Designing a minibinder against PTS mannose/fructose/sorbose transporter subunit IIB

The target is PTS mannose/fructose/sorbose transporter subunit IIB from Bacillales.

Target sequence: MIKLVRIDDRLIHGQVAFAWSKQLDVNCILVANNAVIQDELKKMTLNLAKPPGVKLILLSVNDAIAFLSSEESAKYSILVLVDNAADSLQLAEGVEEIKSINVGGMRMAKGKRMISSAVAVDEADINVFQSLLQIGVEVEVRQVPTEKKKPISELLA

Starting binder sequence: MKRELIEYEKSVVDGAIDYAKKLNREHPVPGLDELLEKLRKFIRARLEGSEGGFDEEDYEALAESIRRFLEENPNLPPEVRRVLGQFLDFFAP

Co-folded model of the target and the binder:
């Protein structure tokens, strides 16, 4: 069962990953990322950062779609992580059950502007969020589980 | 966890640090080798499950050292910048 699909450009970090895994009562974190599957250093640091007692699965975006559509994934309570907005759209297009995307962290970079304390966006990000909204997927901003949802549309205006 | 996995992961961090130090010998940056060795020592201890002697303040201090180093040195070789960035992601709160 998919408990949350979250954009976090650090993927798994600190107390944020722990807080989400506990609040959602997940036993599995699925990282969907095309670069990580070929990056042994990043795999190692993600394994070190995962909450105790939680299974970590690292897959390409396409393999994550296949896994999330499979009967095997039904055994798990899953937090799905991507590190960018475009990959969240690809997941939502491939997995019908995905009806909500949490925007948790997108760091400031050249060409971006802050829309919340933890989220910076450029035009490509905005177009992706609009595409998600057009296919009926909620896009909401929360850094930590105890925050109230803020629809992305309120922050983009 | 299996001893073989731990030894493999040690070899991963050693390889990344050694390569970054090799690149540093071509265009030395003051303090980079020392930072890289601090990172190696911490990660290897973490892989062994030996977190004694390192607390939350040590994590924050390492993250700040990395952040400051990246800001002060915009022309680092791309692989050095990548390695430091991945450790920053790990150590930062």

All structures and binding outcomes described here come from computation, and none has been measured.

1. What does Leu88→Val, in the binder's fourth helix, do to the starting design? It is predicted to weaken binding greatly. Leu88 only brushes the target's Arg10, yet with valine the binder has no reliable placement on the target. So slight a contact hardly explains the loss. Valine branches close to the backbone and generally suits a helix less well than leucine, so the cost may lie in the binder's own fold. Leu88 stays.

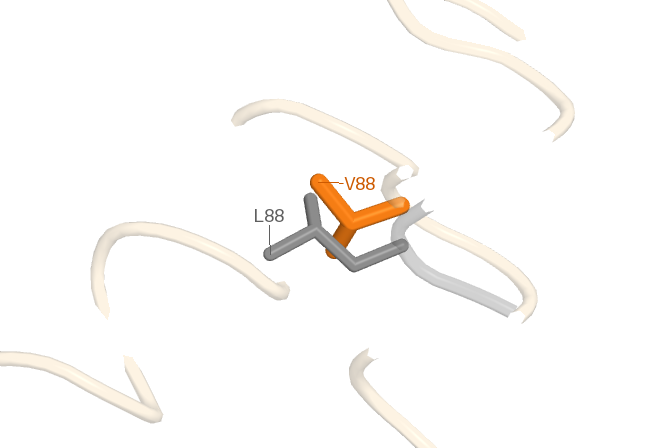
Leu88→Val, with the old side chain in gray and the new one in orange; target residues, blue in the close-ups, are too distant to be drawn here. Throughout, dashed lines are the polar contacts of just the one model drawn; a bond that most other predictions lack is treated as absent in the text.

2. How does Arg82→Leu, earlier in the same helix, fare? The modelled interaction gets much weaker. Arg82 forms a salt bridge with the target's Asp39, while the leucine variant cannot be positioned with any certainty. Leucine has no charge to offer an acidic partner, which suggests that the ion pair helps hold this helix in place. The swap is dropped.

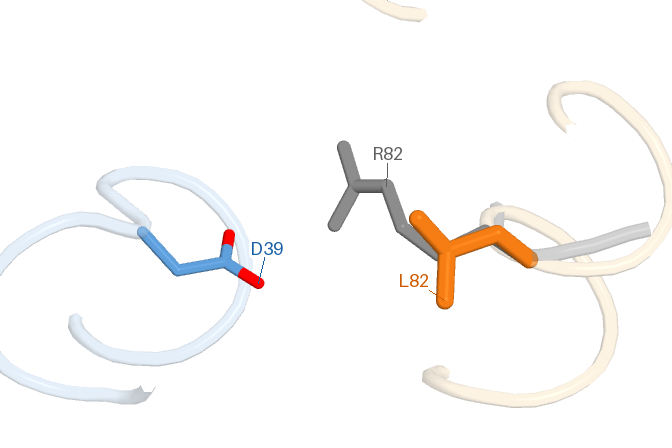
Arg82→Leu beside the target's Asp39, with the variant laid onto the earlier design's pose.

3. What happens when Glu9→Asp and Val12→His in the binder's first helix join Gln86→Met and Phe90→Leu in the fourth? This variant is expected to be a much weaker binder, and no dependable bound arrangement emerges. Beforehand, Glu9 rests against the target's Met44 and Val12 against its Glu40 and Leu41. Gln86 hydrogen-bonds to the target's Asp39 and Lys42 backbone, and Phe90 covers its Thr45, Leu48 and Ala49. The swaps alter polar and nonpolar contacts at once, so none can be blamed alone, and none is kept.

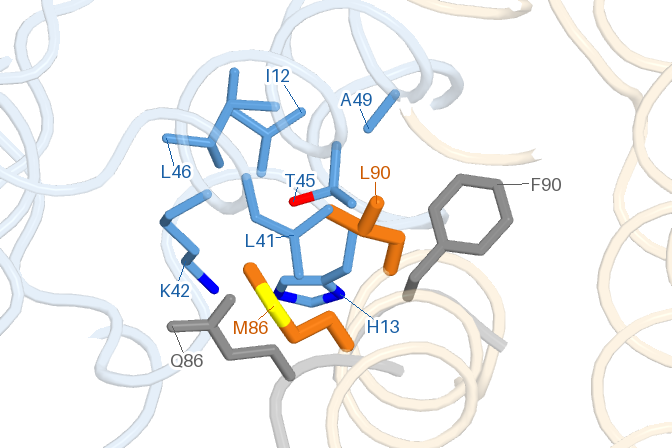
Phe90→Leu and Gln86→Met, with target residues including Leu41, Lys42, Thr45 and Ala49.

4. What comes of Phe87→Val in the binder's fourth helix? Predicted binding becomes far weaker. Phe87 just grazes the target's Leu41 and Thr45, whereas valine makes no lasting contact and the binder settles in a different orientation. The large ring may support the shape of the binding face more than its light contacts suggest. Phe87 is retained.

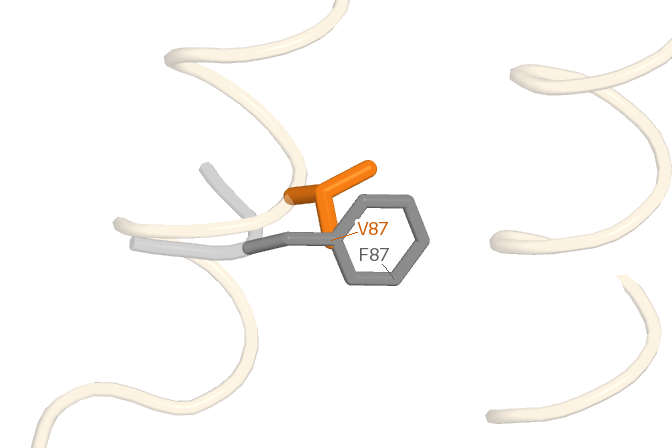
Phe87→Val, with the old binder laid onto the new pose and no target residue near enough to be drawn.

5. How does the binder respond to Val12→Ile and Glu26→Lys in its first helix, Arg46→Lys in its second and Gln86→Tyr in its fourth? The modelled interaction gets weaker, and the binder sits differently. Position 12 moves from the target's Glu40 and Leu41 to its Ala49, and position 46 loses hold of the target's Leu48. Tyr86 meets the target's Thr45 in place of Asp39, Leu41 and Lys42, while position 26 has no stable contact before or after. With the interface rearranged, the individual effects cannot be separated. The starting sequence remains the best design so far.

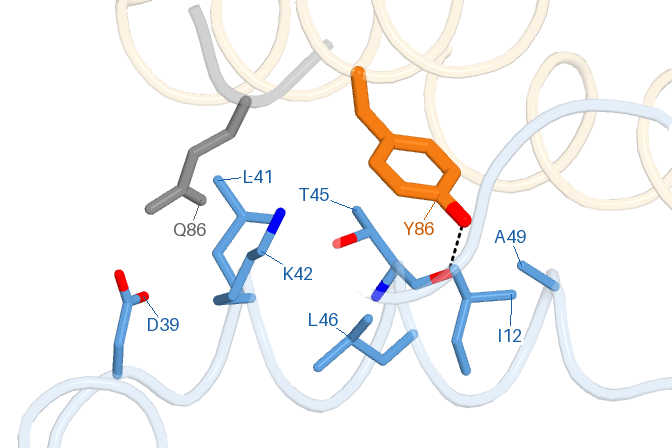
Gln86→Tyr, with target residues including Asp39, Leu41, Lys42 and Thr45.

6. What is the effect of Tyr8→Lys in the binder's first helix? The swap is predicted to strengthen binding. The contacts do not explain why: tyrosine's hydrogen bond to the target's Glu40 disappears, lysine finds no steady partner, and the binder's Val12 stops pressing against the target's Leu41. One possibility is that a positive charge is favorable near the acidic Glu40 even without a fixed pairing. Lys8 is carried forward in the best design so far.

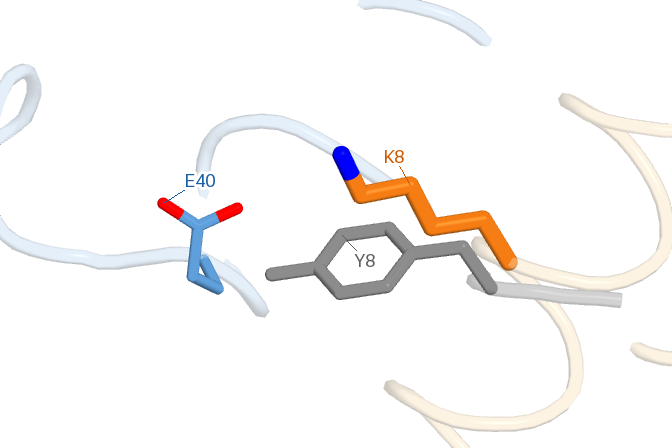
Tyr8→Lys and the target's Glu40.

7. With Lys8 in place, what does Glu9→Phe do at the next binder position? The result is expected to be a much weaker binder. Glu9 lies against the target's Met44, and with phenylalanine there the complex has no trustworthy arrangement. An aromatic ring is ordinarily a reasonable partner for methionine, so the difficulty may be fitting its bulk among the neighbors it has in this design. The step is set aside.

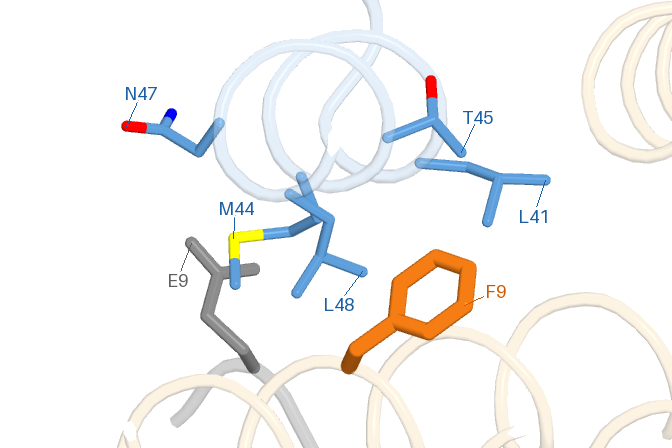
Glu9→Phe among the target's Leu41, Met44, Thr45, Asn47 and Leu48.

8. What follows from Ala92→Gly, in the loop at the binder's C-terminal end? The modelled interaction gets far weaker. Both residues make a backbone hydrogen bond to the target's Arg10, so the contacts offer no explanation. Glycine gives a backbone much more freedom, which could make the tail costlier to hold in its bound shape. Ala92 stays.

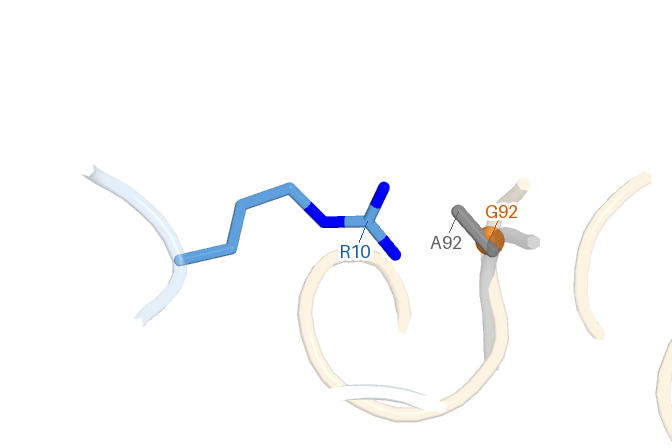
Ala92→Gly and the target's Arg10.

9. How does Arg46→Met, in the binder's second helix, turn out? It is predicted to weaken binding sharply. Arg46 both lies against the target's Leu48 and hydrogen-bonds to that residue's backbone, while methionine makes only glancing contact with it. The methionine side chain cannot donate a hydrogen bond, and that bond probably helps keep the long arginine side chain seated. The design keeps Arg46.

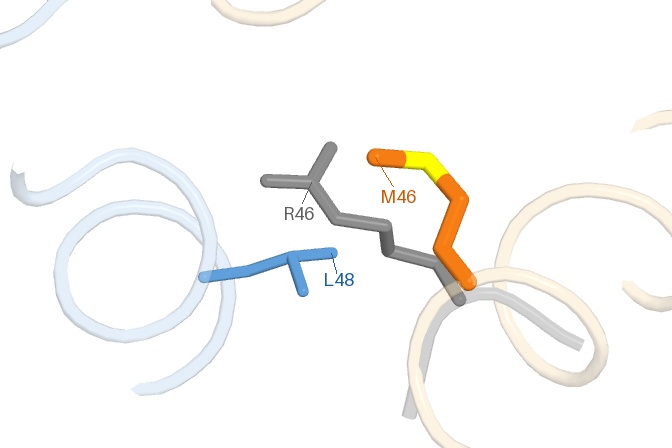
Arg46→Met next to the target's Leu48.

10. What does Gln86→Ile do in the binder's fourth helix? The modelled interaction gets stronger. Glutamine's hydrogen bonds to the target's Asp39 and Lys42 backbone are lost, but isoleucine maintains the packing against Leu41 and Lys42 and extends it to Thr45. The binder's Val12 also regains its contact with the target's Leu41. A well-fitted nonpolar side chain seems to be worth more here than those hydrogen bonds, which must compete with water. Ile86 joins Lys8 in the best design so far.

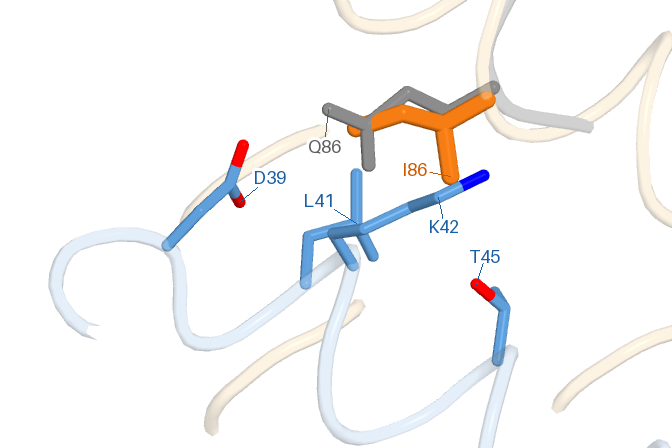
Gln86→Ile with the target's Asp39, Leu41, Lys42 and Thr45.

11. What happens with Lys8→Ile in the binder's first helix? A much weaker binder is expected. In the best design so far, Lys8 lightly touches the target's Glu40, whereas isoleucine has no persistent target contact. Tyrosine and lysine can each interact favorably with a carboxylate and isoleucine cannot, which may account for the loss, although the contact given up is faint. Lys8 remains.

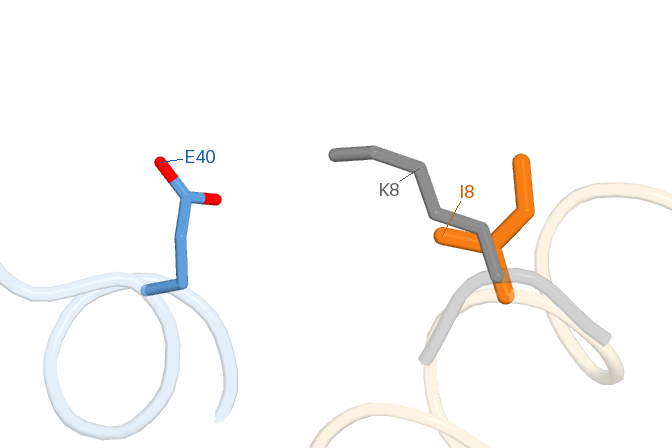
Lys8→Ile and the target's Glu40.

12. What results from combining Glu9→Phe and Val13→Leu in the binder's first helix with Glu60→Ala and Ser65→Gly in its third? Together they are predicted to strengthen binding. Where Glu9 reaches only the target's Met44, Phe9 spreads across Lys43, Met44 and Asn47, and Leu13 keeps valine's contact with Met44. The binder's Met1 now meets the target's Asn47, and the binder's Leu47 recovers its contact with Met44. Positions 60 and 65 have no stable target contact in either form. Broader packing plausibly helps, but no single swap can take the credit. Since Glu9→Phe has the opposite predicted effect in step 7, the ring apparently depends on its setting, perhaps on Leu13 or Ile86. All four swaps are carried forward.

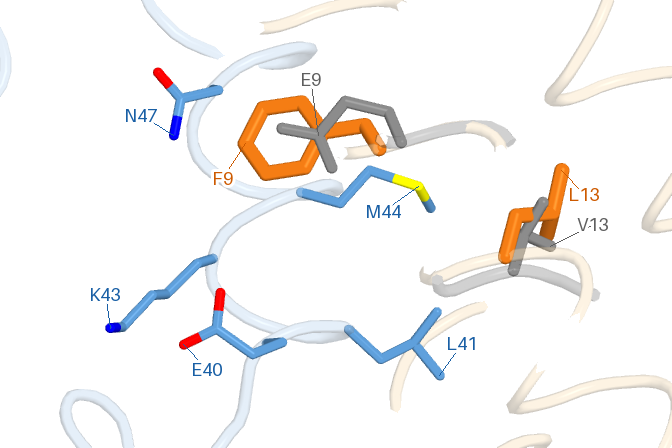
Glu9→Phe and Val13→Leu with the target's Glu40, Leu41, Lys43, Met44 and Asn47.

13. How does this design take Arg82→Gly in its fourth helix? Its modelled interaction becomes much weaker. The salt bridge to the target's Asp39 vanishes, and glycine puts nothing in its place. Glycine may also loosen the helix, but helix-friendly leucine fares badly here too in step 2, so the missing charge pair is the likelier common cause. Arg82 is kept.

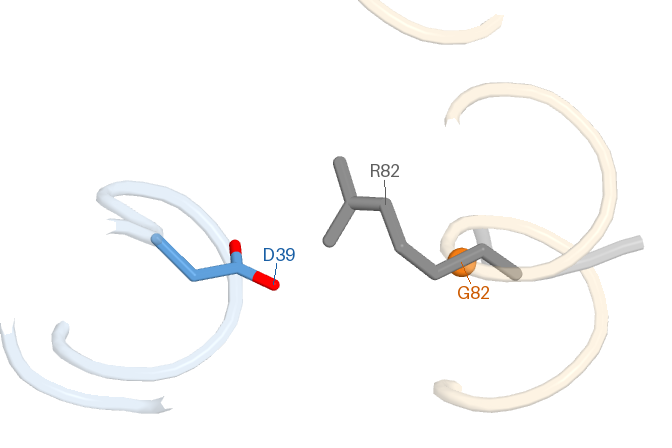
Arg82→Gly beside the target's Asp39.

14. What about Ile86→Leu, which exchanges one isomer for another in the binder's fourth helix? This is predicted to weaken binding greatly. Leucine touches the same target residues, Leu41, Lys42 and Thr45, but the binder shifts. Its Phe87, by now settled against the target's Leu41, loses that contact, and its Asp89 loses a salt bridge to the target's Lys42. The position of the side chain's branch appears to govern how the whole helix sits, so nonpolar character alone is not enough. Ile86 stays.

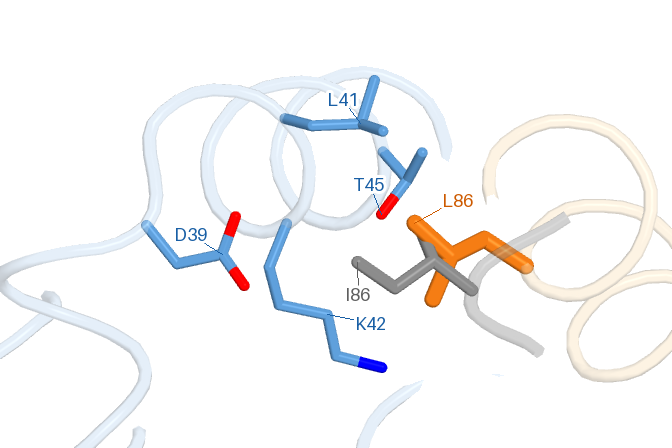
Ile86→Leu with the target's Asp39, Leu41, Lys42 and Thr45.

15. Where does Phe9→Leu, in the binder's first helix, lead? The variant is expected to be a far weaker binder. Leucine still reaches the target's Met44 but gives up Lys43 and Asn47. Two other gains from step 12 also go: binder Met1 against target Asn47, and binder Leu47 against target Met44. This single swap suggests that, in the present setting, the broad ring supplies coverage that a smaller nonpolar side chain cannot. Phe9 is retained.

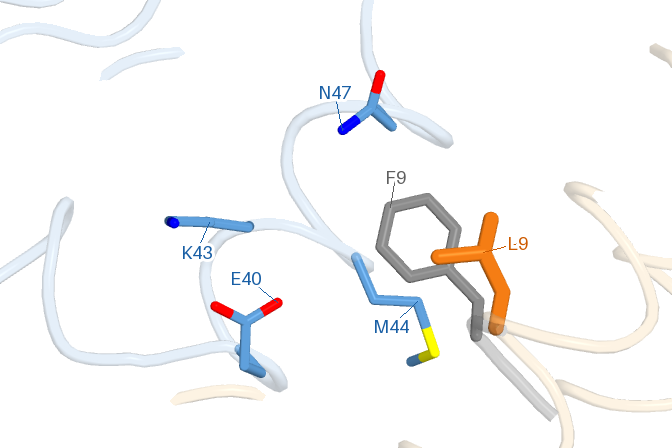
Phe9→Leu with the target's Glu40, Lys43, Met44 and Asn47.

16. What is the joint effect of Met1→Thr at the binder's N-terminus, Phe9→Val in its first helix, Ile43→Trp in its second and Phe87→Ile in its fourth? The modelled interaction gets much weaker, leaving the binder's placement uncertain. All four original residues touch the target: Met1 at Asn47, Phe9 at Lys43, Met44 and Asn47, Ile43 at Met44 and Leu48, and Phe87 at Leu41 and Thr45. Removing the phenyl rings may leave gaps, in keeping with steps 4 and 15, and tryptophan may crowd its site, but each swap's share is unknown. None is adopted.

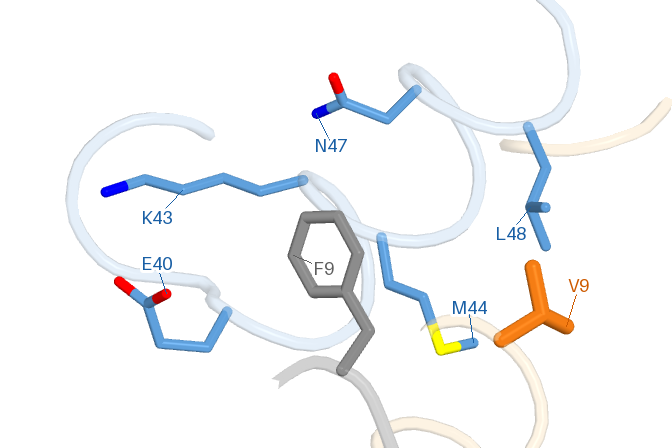
Phe9→Val with the target's Glu40, Lys43, Met44, Asn47 and Leu48, the variant laid onto the earlier design's pose.

17. What does Leu5→Arg do near the start of the binder's first helix? Predicted binding is essentially unchanged. Leu5 only skims the target's Asn47, while arginine forms a hydrogen bond with it. That bond may do little more than repay the cost of displacing water and ordering a flexible side chain. The swap is not carried forward.

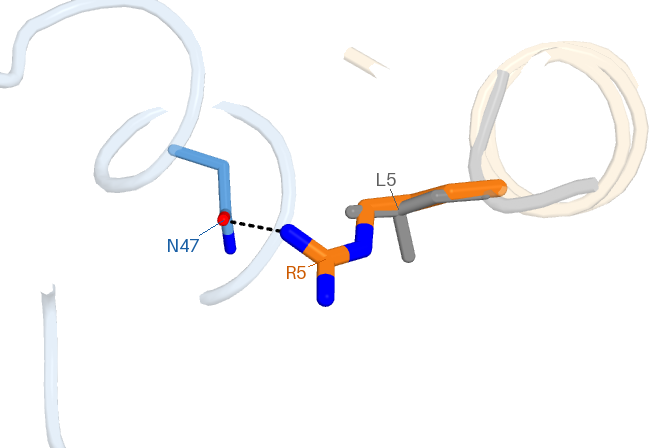
Leu5→Arg and the target's Asn47.

The best design overall comes from step 12 and is expected to be a far stronger binder than the starting one. It carries Tyr8→Lys, Glu9→Phe, Val13→Leu, Glu60→Ala, Ser65→Gly and Gln86→Ile, and its interface is modelled with confidence.

Final binder sequence: MKRELIEKFKSVLDGAIDYAKKLNREHPVPGLDELLEKLRKFIRARLEGSEGGFDEEDYAALAEGIRRFLEENPNLPPEVRRVLGIFLDFFAP

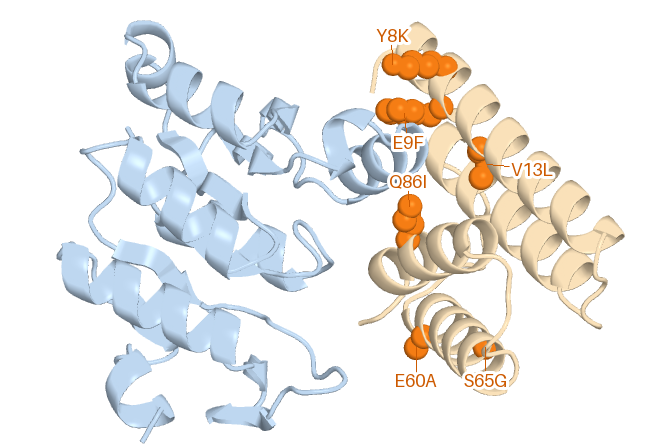
The whole final complex, with the target in pale blue, the binder in pale orange and the side chains that differ from the start as orange spheres.

The predictions favor a binder that covers the target's helical stretch from Glu40 to Ala49 with closely fitted nonpolar side chains. The binder's Val12, Ala16, Val83, Ile86 and Phe87 gather around the target's Leu41. Its Phe9, Leu13, Ile43 and Leu47 surround the target's Met44, and the last two join Phe90 against the target's Leu48. Shape matters within this patch: isoleucine is favored at binder position 86 and phenylalanine at 87, while phenylalanine at 9 is favored only in the company of other swaps.

Around that patch, the predictions favor complementary polar groups. The binder's Arg82 pairs with the target's Asp39, its Asp89 with the target's Lys42 and Arg107, and, in the final model, its Lys8 with the target's Glu40. The binder's Arg46 hydrogen-bonds to the target's backbone at Leu48, and the backbone of binder residues 89, 92 and 93 engages the target's Arg10. The changes to avoid, by these predictions, are nonpolar replacements for the binder's Lys8, Arg46 or Arg82, smaller side chains in place of Phe9, Phe87 or Leu88, leucine at 86, and glycine at 82 or 92.